Fitting a nanobody to a Sphingobacterium response regulator

The site on this Sphingobacterium response regulator poses a mixed chemical problem. Greasy side chains, several of them methionines, lie among glutamates on a surface of helices and loops. Covering the grease is generally rewarding, but burying a glutamate without a polar partner is costly.

The target sequence: MKKRILIIDDKPAIGQLISIYLGNDYETHTVLSAVSAMEWLHNKNTVDLIISDYSMPEMNGFEFLMLLKGNELFKHIPIIFLSGEDSTATRIKLLENGADDFILKPFNPMELRLRINKALK

The starting binder, a nanobody, numbered sequentially along its chain: QVQLVESGGGLVQAEGSLRLSCLVSGDISSFDYLGWYRQAPGKQREFVARILGSGSTRYADSVRGRFTISKDNSKKTLYLQMGSLQPEDTAVYYCRLLSKGLYWGQGTQVTVSS

Backbone model:
């Protein structure tokens, strides 16, 4: 069975781009906010990996991470963050609190795939 | 089962104030995210404000400086203090809880007359 990846980015074009990069090797679903991600997860959809933007309206990536890791149903799901800003403090904060990886935008498609495969192991 | 019940809506003159309350009842493990949303006639539901379990708050630009979100954990109640109300604030206001589950209230009408 293909691994299922939930993509969270408030810009639909970025979610589509990531889906194109991942091609047929993965099953992808894109939502536009952390709140929509939680709604989708609570509809009993299974997810093997989350790829999330950091800067999002209503709830940013760190706030989403804390909610995810505090939920027994979802805390086991690995999560990779994408960010347009290079902040060592933000990267450390996310990794210290259970994020599996952090990738700076713009990203290389091959690098993204390698980091996804590493997080899925 | 978790329930959210809003109250405090009504008719108010422009430049007036209202305080909305949202009582949370039922079996909940945490208050990770509590928020207010609103829906004006013919428009999509929009974000107003939210408060996290930590006390961290965030507001939509349209209400920043006029509205204040707060909570009282002992009363299991979320509040929205709305000041300097304008006719464009007219909407049904909904509270929302994100925890191990997702919950919406039934809504309370706020009408601001000129």
């Amino acid at each position: 069975m293909k691994k299922r990846i939930l993509i969270i980015d408030d810009k639909p074009a970025i979610g589509q781009l990531i889906s194109i990069y991942l091609g047929n090797d993965y099953e992808t679903h894109t939502v536009l906010s952390a709140v929509s991600a939680m709604e989708w997860l609570h509809n009993k959809n299974t997810v093997d990996l989350i790829i999330s933007d950091y800067s999002m309206p209503e709830m940013n990536g760190f706030e989403f991470l804390m909610l995810l890791k505090g939920n027994e149903l979802f805390k086991h799901i690995p999560i990779i963050f994408l960010s347009g800003e290079d902040s060592t403090a933000t990267r450390i904060k996310l990794l210290e609190n259970g994020a599996d990886d952090f990738i700076l935008k713009p990203f290389n498609p091959m690098e993204l795939r390698l980091r996804i495969n590493k997080a899925l192991k | 089962q978790v329930q959210l019940v809003e109250s405090g809506g009504g008719l108010v003159q422009a430049e007036g104030s209202l305080r909305l309350s949202c009582l949370v009842s039922g079996d909940i493990s945490s208050f990770d995210y509590l928020g207010w949303y609103r829906q004006a006639p013919g428009k999509q539901r929009e974000f107003v404000a939210r408060i996290l379990g930590s006390g961290s708050t965030r507001y939509a630009d349209s209400v920043r400086g006029r509205f204040t979100i707060s909570k009282d954990n002992s009363k299991k109640t979320l509040y929205l203090q709305m000041g300097s109300l304008q006719p464009e604030d007219t909407a049904v206001y909904y509270c929302r809880l994100l925890s191990k589950g997702l919950y919406w209230g039934q809504g309370t009408q706020v009408t601001v007359s000129s």

All structures and changes in binding here are computed, and none is measured. Each mutant is built on the best design so far, the incumbent, and compared with it.

What do L52N and R58Y in CDR2 do together with K100T in CDR3?

Result: The predicted effect is positive, and this mutant becomes the incumbent. Binder Asn52 hydrogen-bonds to target Glu63, which leucine only rested against. Binder Tyr58 lies against target Pro57 and Glu58, giving up arginine's hydrogen bond to the target's Met56 backbone. Position 100 moves its backbone hydrogen bond from target His42 to Asn71. No substitution can be credited alone.

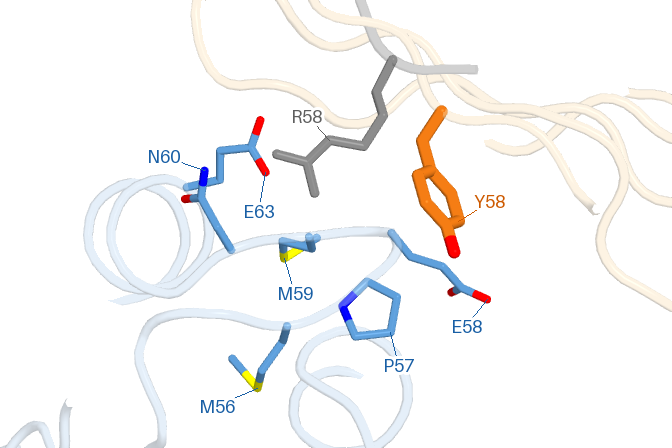
R58Y near target Pro57 and Glu58, with the old side chain gray, the new one orange and target residues blue. Only one of the repeated predictions is pictured each time, with dashes for its possible hydrogen bonds; the discussion ignores those that don't recur across predictions.

What happens with L98Y in CDR3?

Result: Computed binding goes down sharply. Binder Leu98 sits against target Val35, and with tyrosine there the model finds no reliable arrangement of the complex. The ring may lack room in this incumbent.

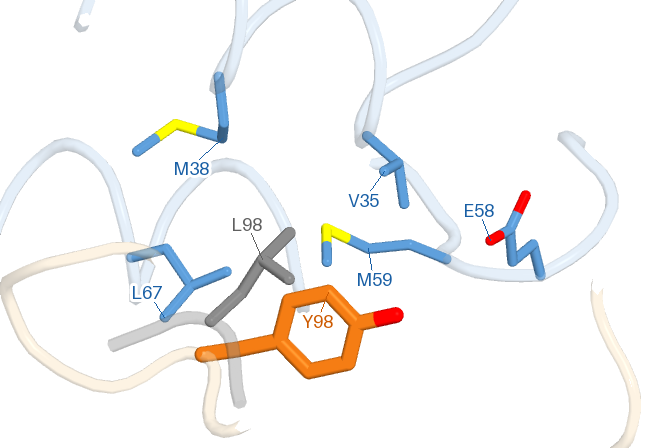
L98Y with target Val35, Met38 and Met59.

How does Y33T in CDR1 fare alongside S99V and L102R in CDR3?

Result: The trio is computed to be very unfavorable, with no dependable binding geometry. In the incumbent, Tyr33 covers target Val35, Glu58 and Met59, Ser99 grazes target Met38 and Leu67, and Leu102 meets target Met38, Glu39 and His42. Losing nonpolar coverage could matter, but the three effects cannot be separated.

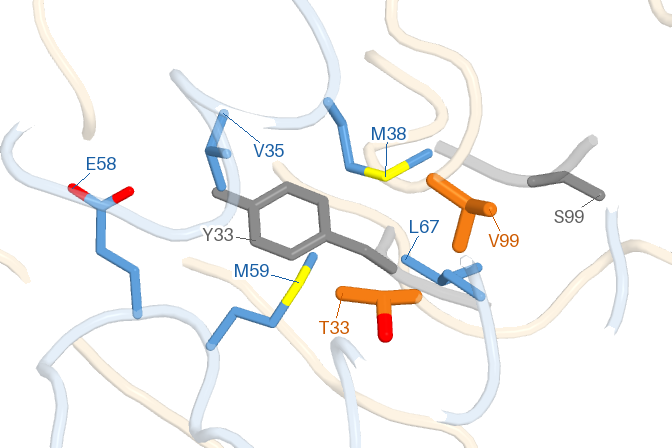
S99V and Y33T laid onto the incumbent's pose, near target Val35, Met59 and Leu67.

What about Y33E, Y58M and R96K, one in each CDR?

Result: They are predicted to weaken binding greatly, and the nanobody cannot be placed with confidence. Binder Glu33 would bring negative charge near target Glu58, Met58 removes the binder's ring beside target Pro57, and Lys96 changes the binder's salt-bridge partner for target Glu39. Any of these might contribute.

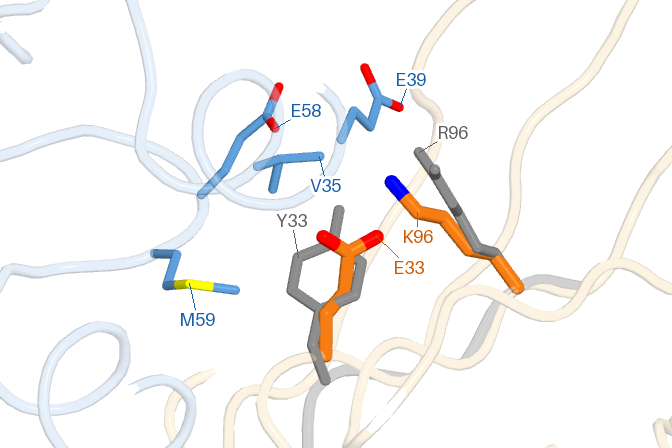
Y33E and R96K laid onto the incumbent's pose, near target Glu39, Glu58 and Met59.

What does I28L do in CDR1?

Result: Computed binding falls steeply. Neither side chain touches the target consistently, but binder Phe31 leaves target Met66 while binder Asp32 meets target Leu67. Moving the side chain's branch point may reshape the loop.

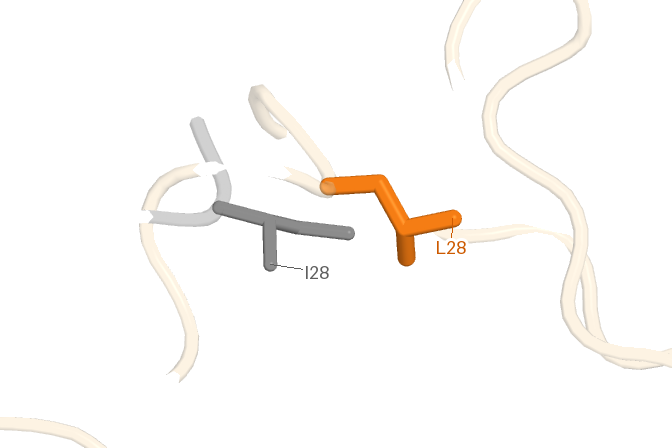
I28L, with the old binder laid onto the new pose and no target residue close enough to draw.

And S29Y, one position along?

Result: This substitution is predicted to strengthen binding and joins the incumbent. Neither serine nor tyrosine has a lasting contact with the target, so the contacts do not explain the gain.

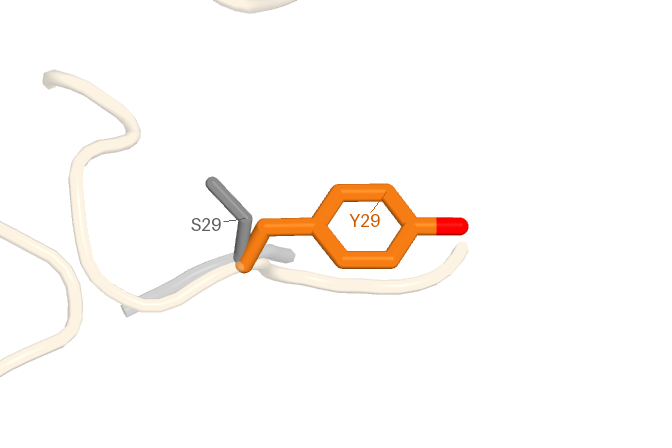
S29Y, with no target residue close enough to draw.

How does Y33I play out in CDR1?

Result: Computed binding goes up, making this the new incumbent. Binder Tyr33 spanned target Val35, Glu58 and Met59 and hydrogen-bonded to that glutamate, whereas isoleucine touches only Met59. Around it, binder Phe31 reaches target Glu63, binder Arg50 reaches target Val35, and framework Tyr37 switches its hydrogen bond from target Glu58 to Glu39. Framework Phe47 loses contact with target Glu58, and binder Arg50 loses its bond to that residue's backbone. A compact hydrophobic side chain seems to let its neighbors settle differently.

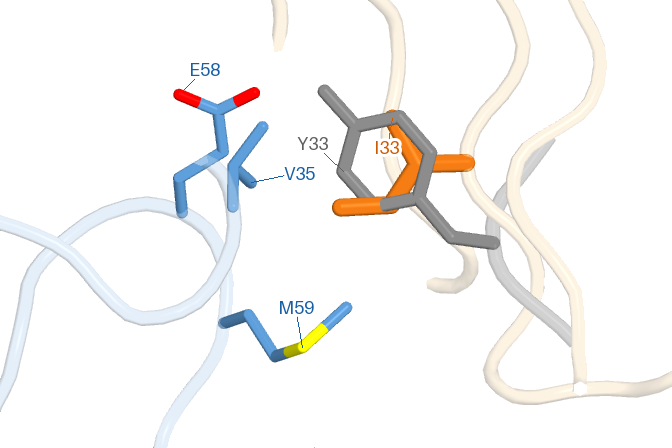
Y33I with target Val35, Glu58 and Met59.

What follows from F31G in the same loop?

Result: The predicted effect is strongly negative. Binder Phe31 lies across target Phe62, Glu63 and Met66, while glycine merely brushes target Met59 and Leu67. Removing the ring probably uncovers this helix face and may also loosen the loop.

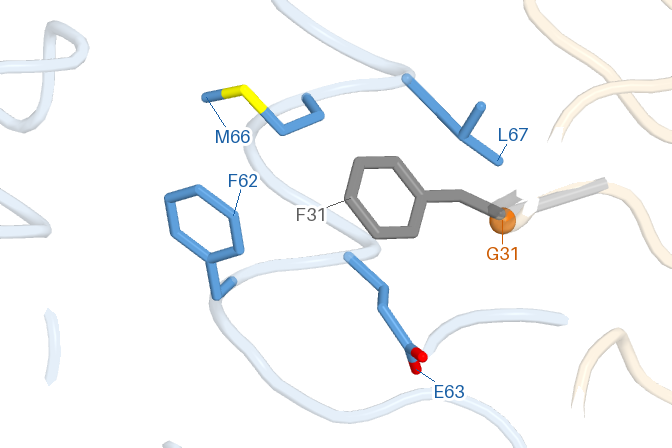
F31G with target Phe62, Glu63, Met66 and Leu67.

What does S99K do in CDR3?

Result: It is computed to be highly unfavorable, leaving no trustworthy model of the complex. Binder Ser99 only skims target Met38 and Leu67. A long, charged lysine plausibly fits poorly beside these nonpolar residues.

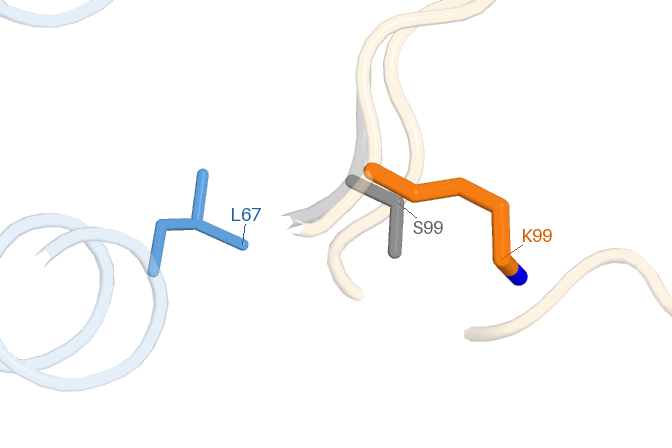
S99K beside target Leu67.

What is the effect of Y58F in CDR2?

Result: Computed binding is essentially unchanged, so Tyr58 stays in the binder. Phenylalanine still rests on target Glu58 but lacks tyrosine's hydrogen bond to its backbone. The hydroxyl appears dispensable.

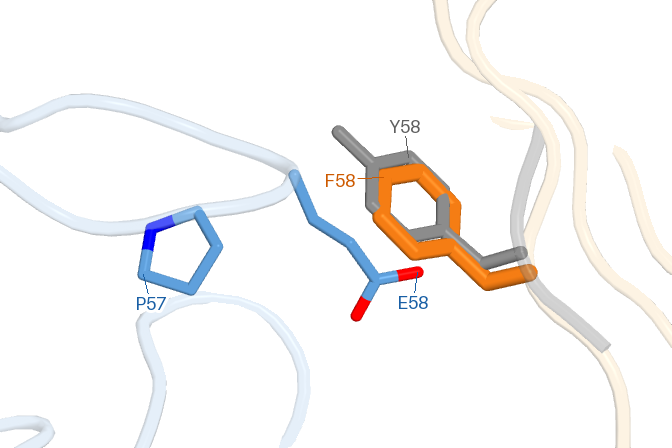
Y58F with target Pro57 and Glu58.

How does L98Y fare in the present incumbent?

Result: The predicted effect is neutral, and leucine is kept. Binder Leu98 contacts target Val35 and Met38, while tyrosine contacts Val35 and Glu39. It hydrogen-bonds to that glutamate as binder Tyr37 stops doing so, perhaps an even trade. The same substitution was very costly before S29Y and Y33I, and the smaller residue at 33 may have made room.

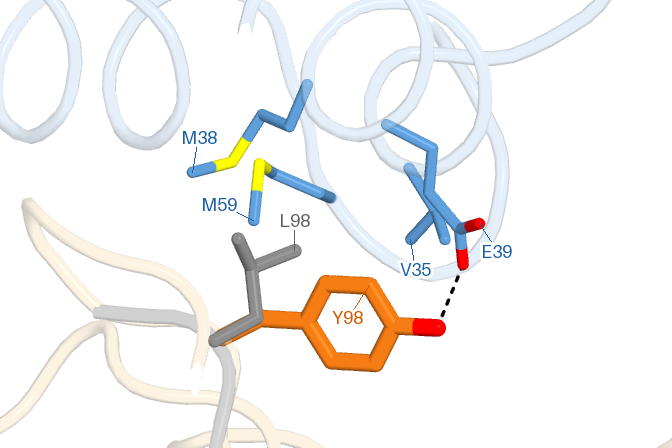
L98Y with target Val35, Met38 and Glu39.

What comes of combining S30P, N52S and L98I, across the three CDRs?

Result: Computed binding drops a long way. Binder position 30 has no stable target contact either way, though proline could constrain CDR1. Binder Ser52 loses the hydrogen bond that Asn52 now makes to the target's Glu58 backbone, and binder Ile98 keeps target Val35 but loses Met38. The cost cannot be assigned to one substitution.

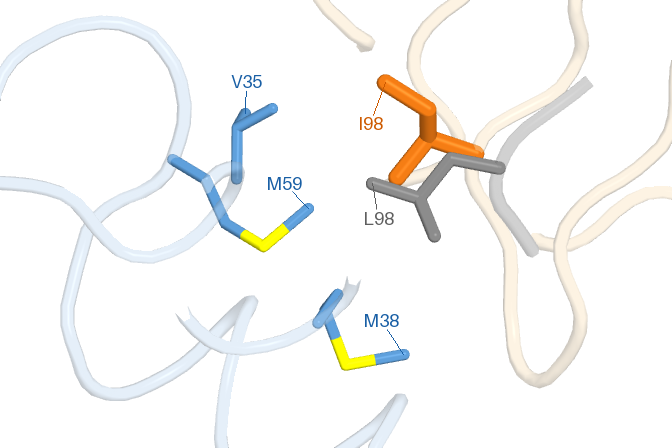
L98I with target Val35, Met38 and Met59.

What about N52R alone in CDR2?

Result: Arginine is predicted to weaken binding markedly. It keeps the hydrogen bond to the target's Glu58 backbone and adds a salt bridge to target Glu63. However, binder Phe31 comes off target Phe62, and binder Thr100 off target Leu67. The added charge pair may not repay the lost nonpolar packing.

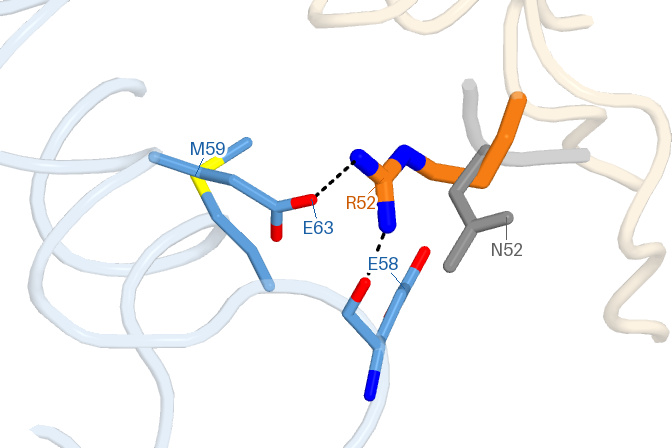
N52R with target Glu58, Met59 and Glu63.

What happens with L98W in CDR3?

Result: The predicted effect is large and negative. Tryptophan meets target Met59 instead of Val35 and Met38, and the nanobody shifts. Binder Tyr37 and Asn52 lose their hydrogen bonds to target Glu39 and Glu58, respectively. The double ring seems too bulky even where tyrosine is tolerated.

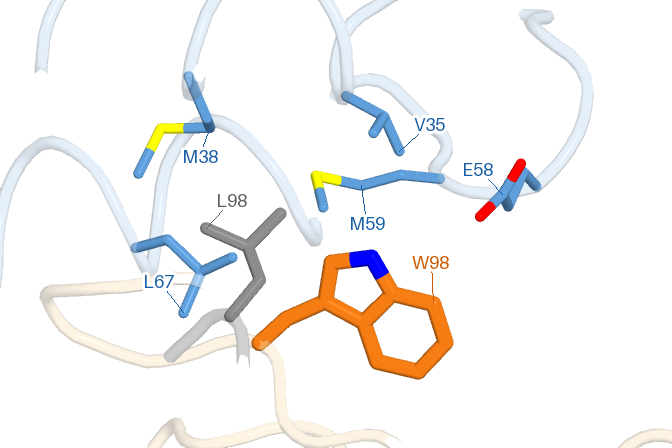
L98W with target Val35, Met38 and Met59.

How do F31V in CDR1 and L98F and T100I in CDR3 act together?

Result: The combination is computed to be unfavorable. Binder Val31 touches target Glu63 and Leu67 but misses Phe62 and Met66. Binder Phe98 exchanges target Met38 for Glu39, and binder Ile100 keeps the backbone bond to target Asn71 but loses Leu67. The loss at 31 echoes F31G, although this mutant does not isolate it.

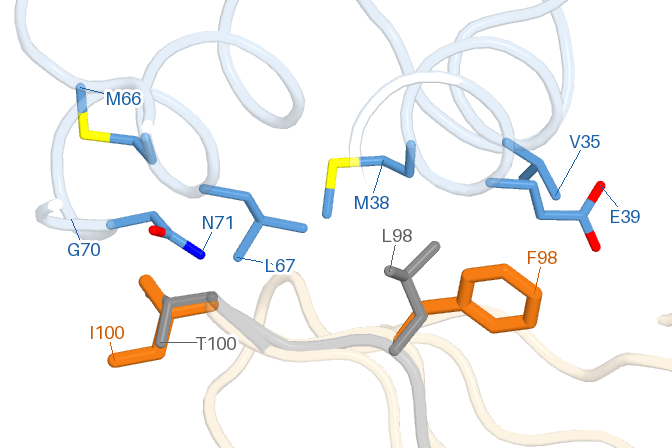
T100I and L98F with target Val35, Glu39, Leu67 and Asn71.

What does I33F do in CDR1?

Result: Computed binding goes down substantially. Phenylalanine reaches target Val35 and Glu58 as well as Met59, much as tyrosine did. Meanwhile, binder Phe31, Tyr37 and Arg50 lose the contacts they gained with Y33I. Either aromatic ring here seems to impose a less favorable arrangement.

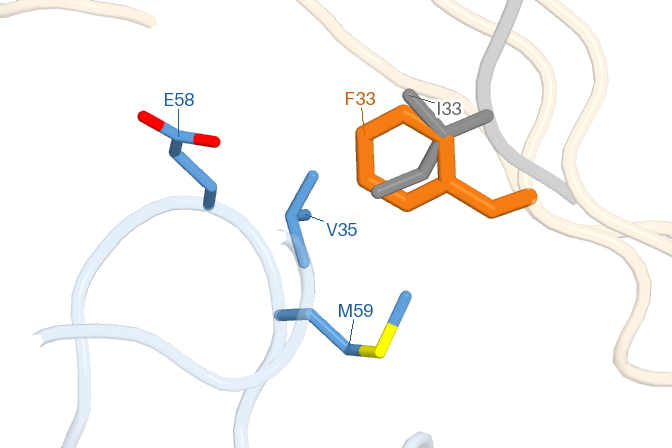
I33F with target Val35, Glu58 and Met59.

And G101S in CDR3?

Result: Predicted binding holds about level, and glycine remains. Binder Gly101 is at the fringe of target His42 and Asn71, and serine adds a hydrogen bond to that asparagine. Such a bond may do little more than replace one to water.

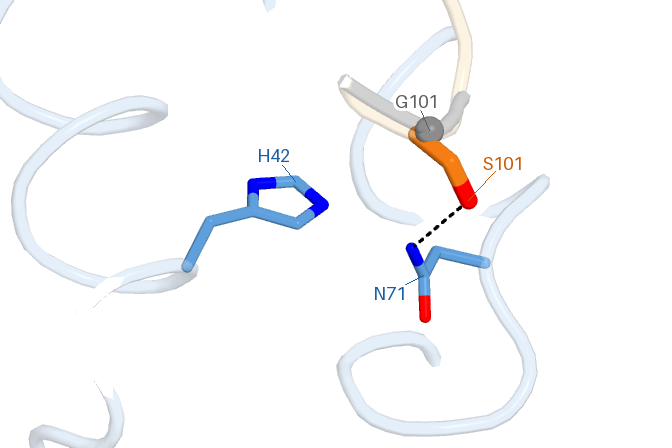
G101S with target His42 and Asn71.

What is the effect of R96L at the base of CDR3?

Result: It is predicted to weaken binding severely, and no reliable docking emerges. Binder Arg96 lies against target Glu39 and forms a salt bridge with it. Leucine cannot pair with that charge, which probably explains the loss.

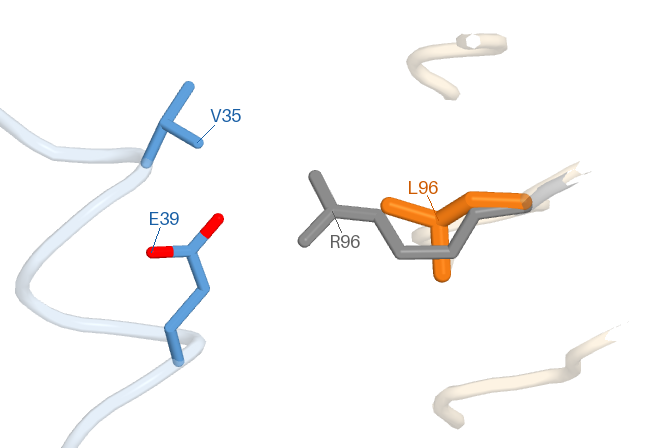
R96L laid onto the incumbent's pose, near target Val35 and Glu39.

How does L98P fare in CDR3?

Result: The predicted effect is heavily negative, with the nanobody's placement left uncertain. Proline lacks leucine's reach toward target Val35 and Met38, and its constrained backbone may distort the loop.

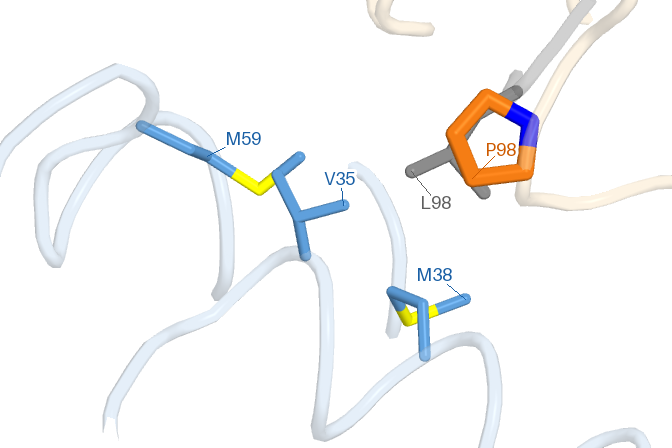
L98P with target Val35, Met38 and Met59.

The best design overall carries S29Y, Y33I, L52N, R58Y and K100T. It is predicted to bind far better than the start, and its interface is modelled with confidence.

Its sequence: QVQLVESGGGLVQAEGSLRLSCLVSGDIYSFDILGWYRQAPGKQREFVARINGSGSTYYADSVRGRFTISKDNSKKTLYLQMGSLQPEDTAVYYCRLLSTGLYWGQGTQVTVSS

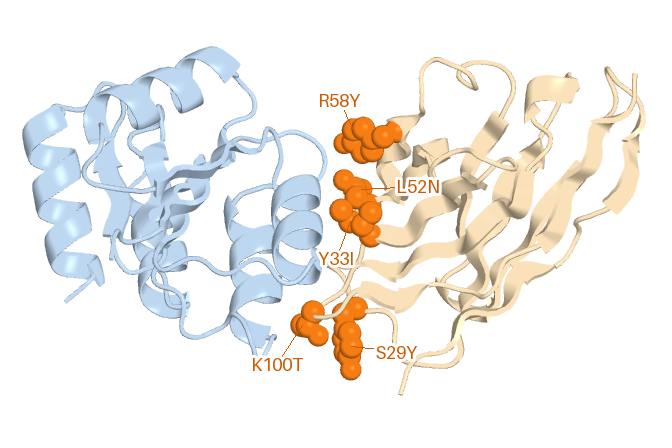
The final complex, with the target pale blue, the binder pale orange and side chains that differ from the start as orange spheres.

On the target's nonpolar patches, the predictions favor closely fitted side chains: binder Phe31 across target Phe62 and Met66, a compact Ile33 on target Met59, and Leu98 on target Val35 and Met38. Tyrosine is an equal alternative at 98 only in the later background.

For the acidic residues, they favor binder Arg96 paired with target Glu39, supported in the model by binder Tyr37. Target Glu58 takes a salt bridge from binder Arg50, a backbone hydrogen bond from binder Asn52, and either tyrosine or phenylalanine at binder position 58. Binder Thr100 holds the edge at target Leu67 and Asn71, though its contribution is never isolated. The predictions also favor Ile28 and Tyr29 in CDR1, although neither steadily touches the target.

In the binder, they argue against glycine at 31, aromatic rings at 33, arginine at 52, leucine at 96, tryptophan or proline at 98, and lysine at 99. An added hydrogen bond or salt bridge is no guarantee of better predicted binding here, especially when it comes at the expense of nonpolar packing.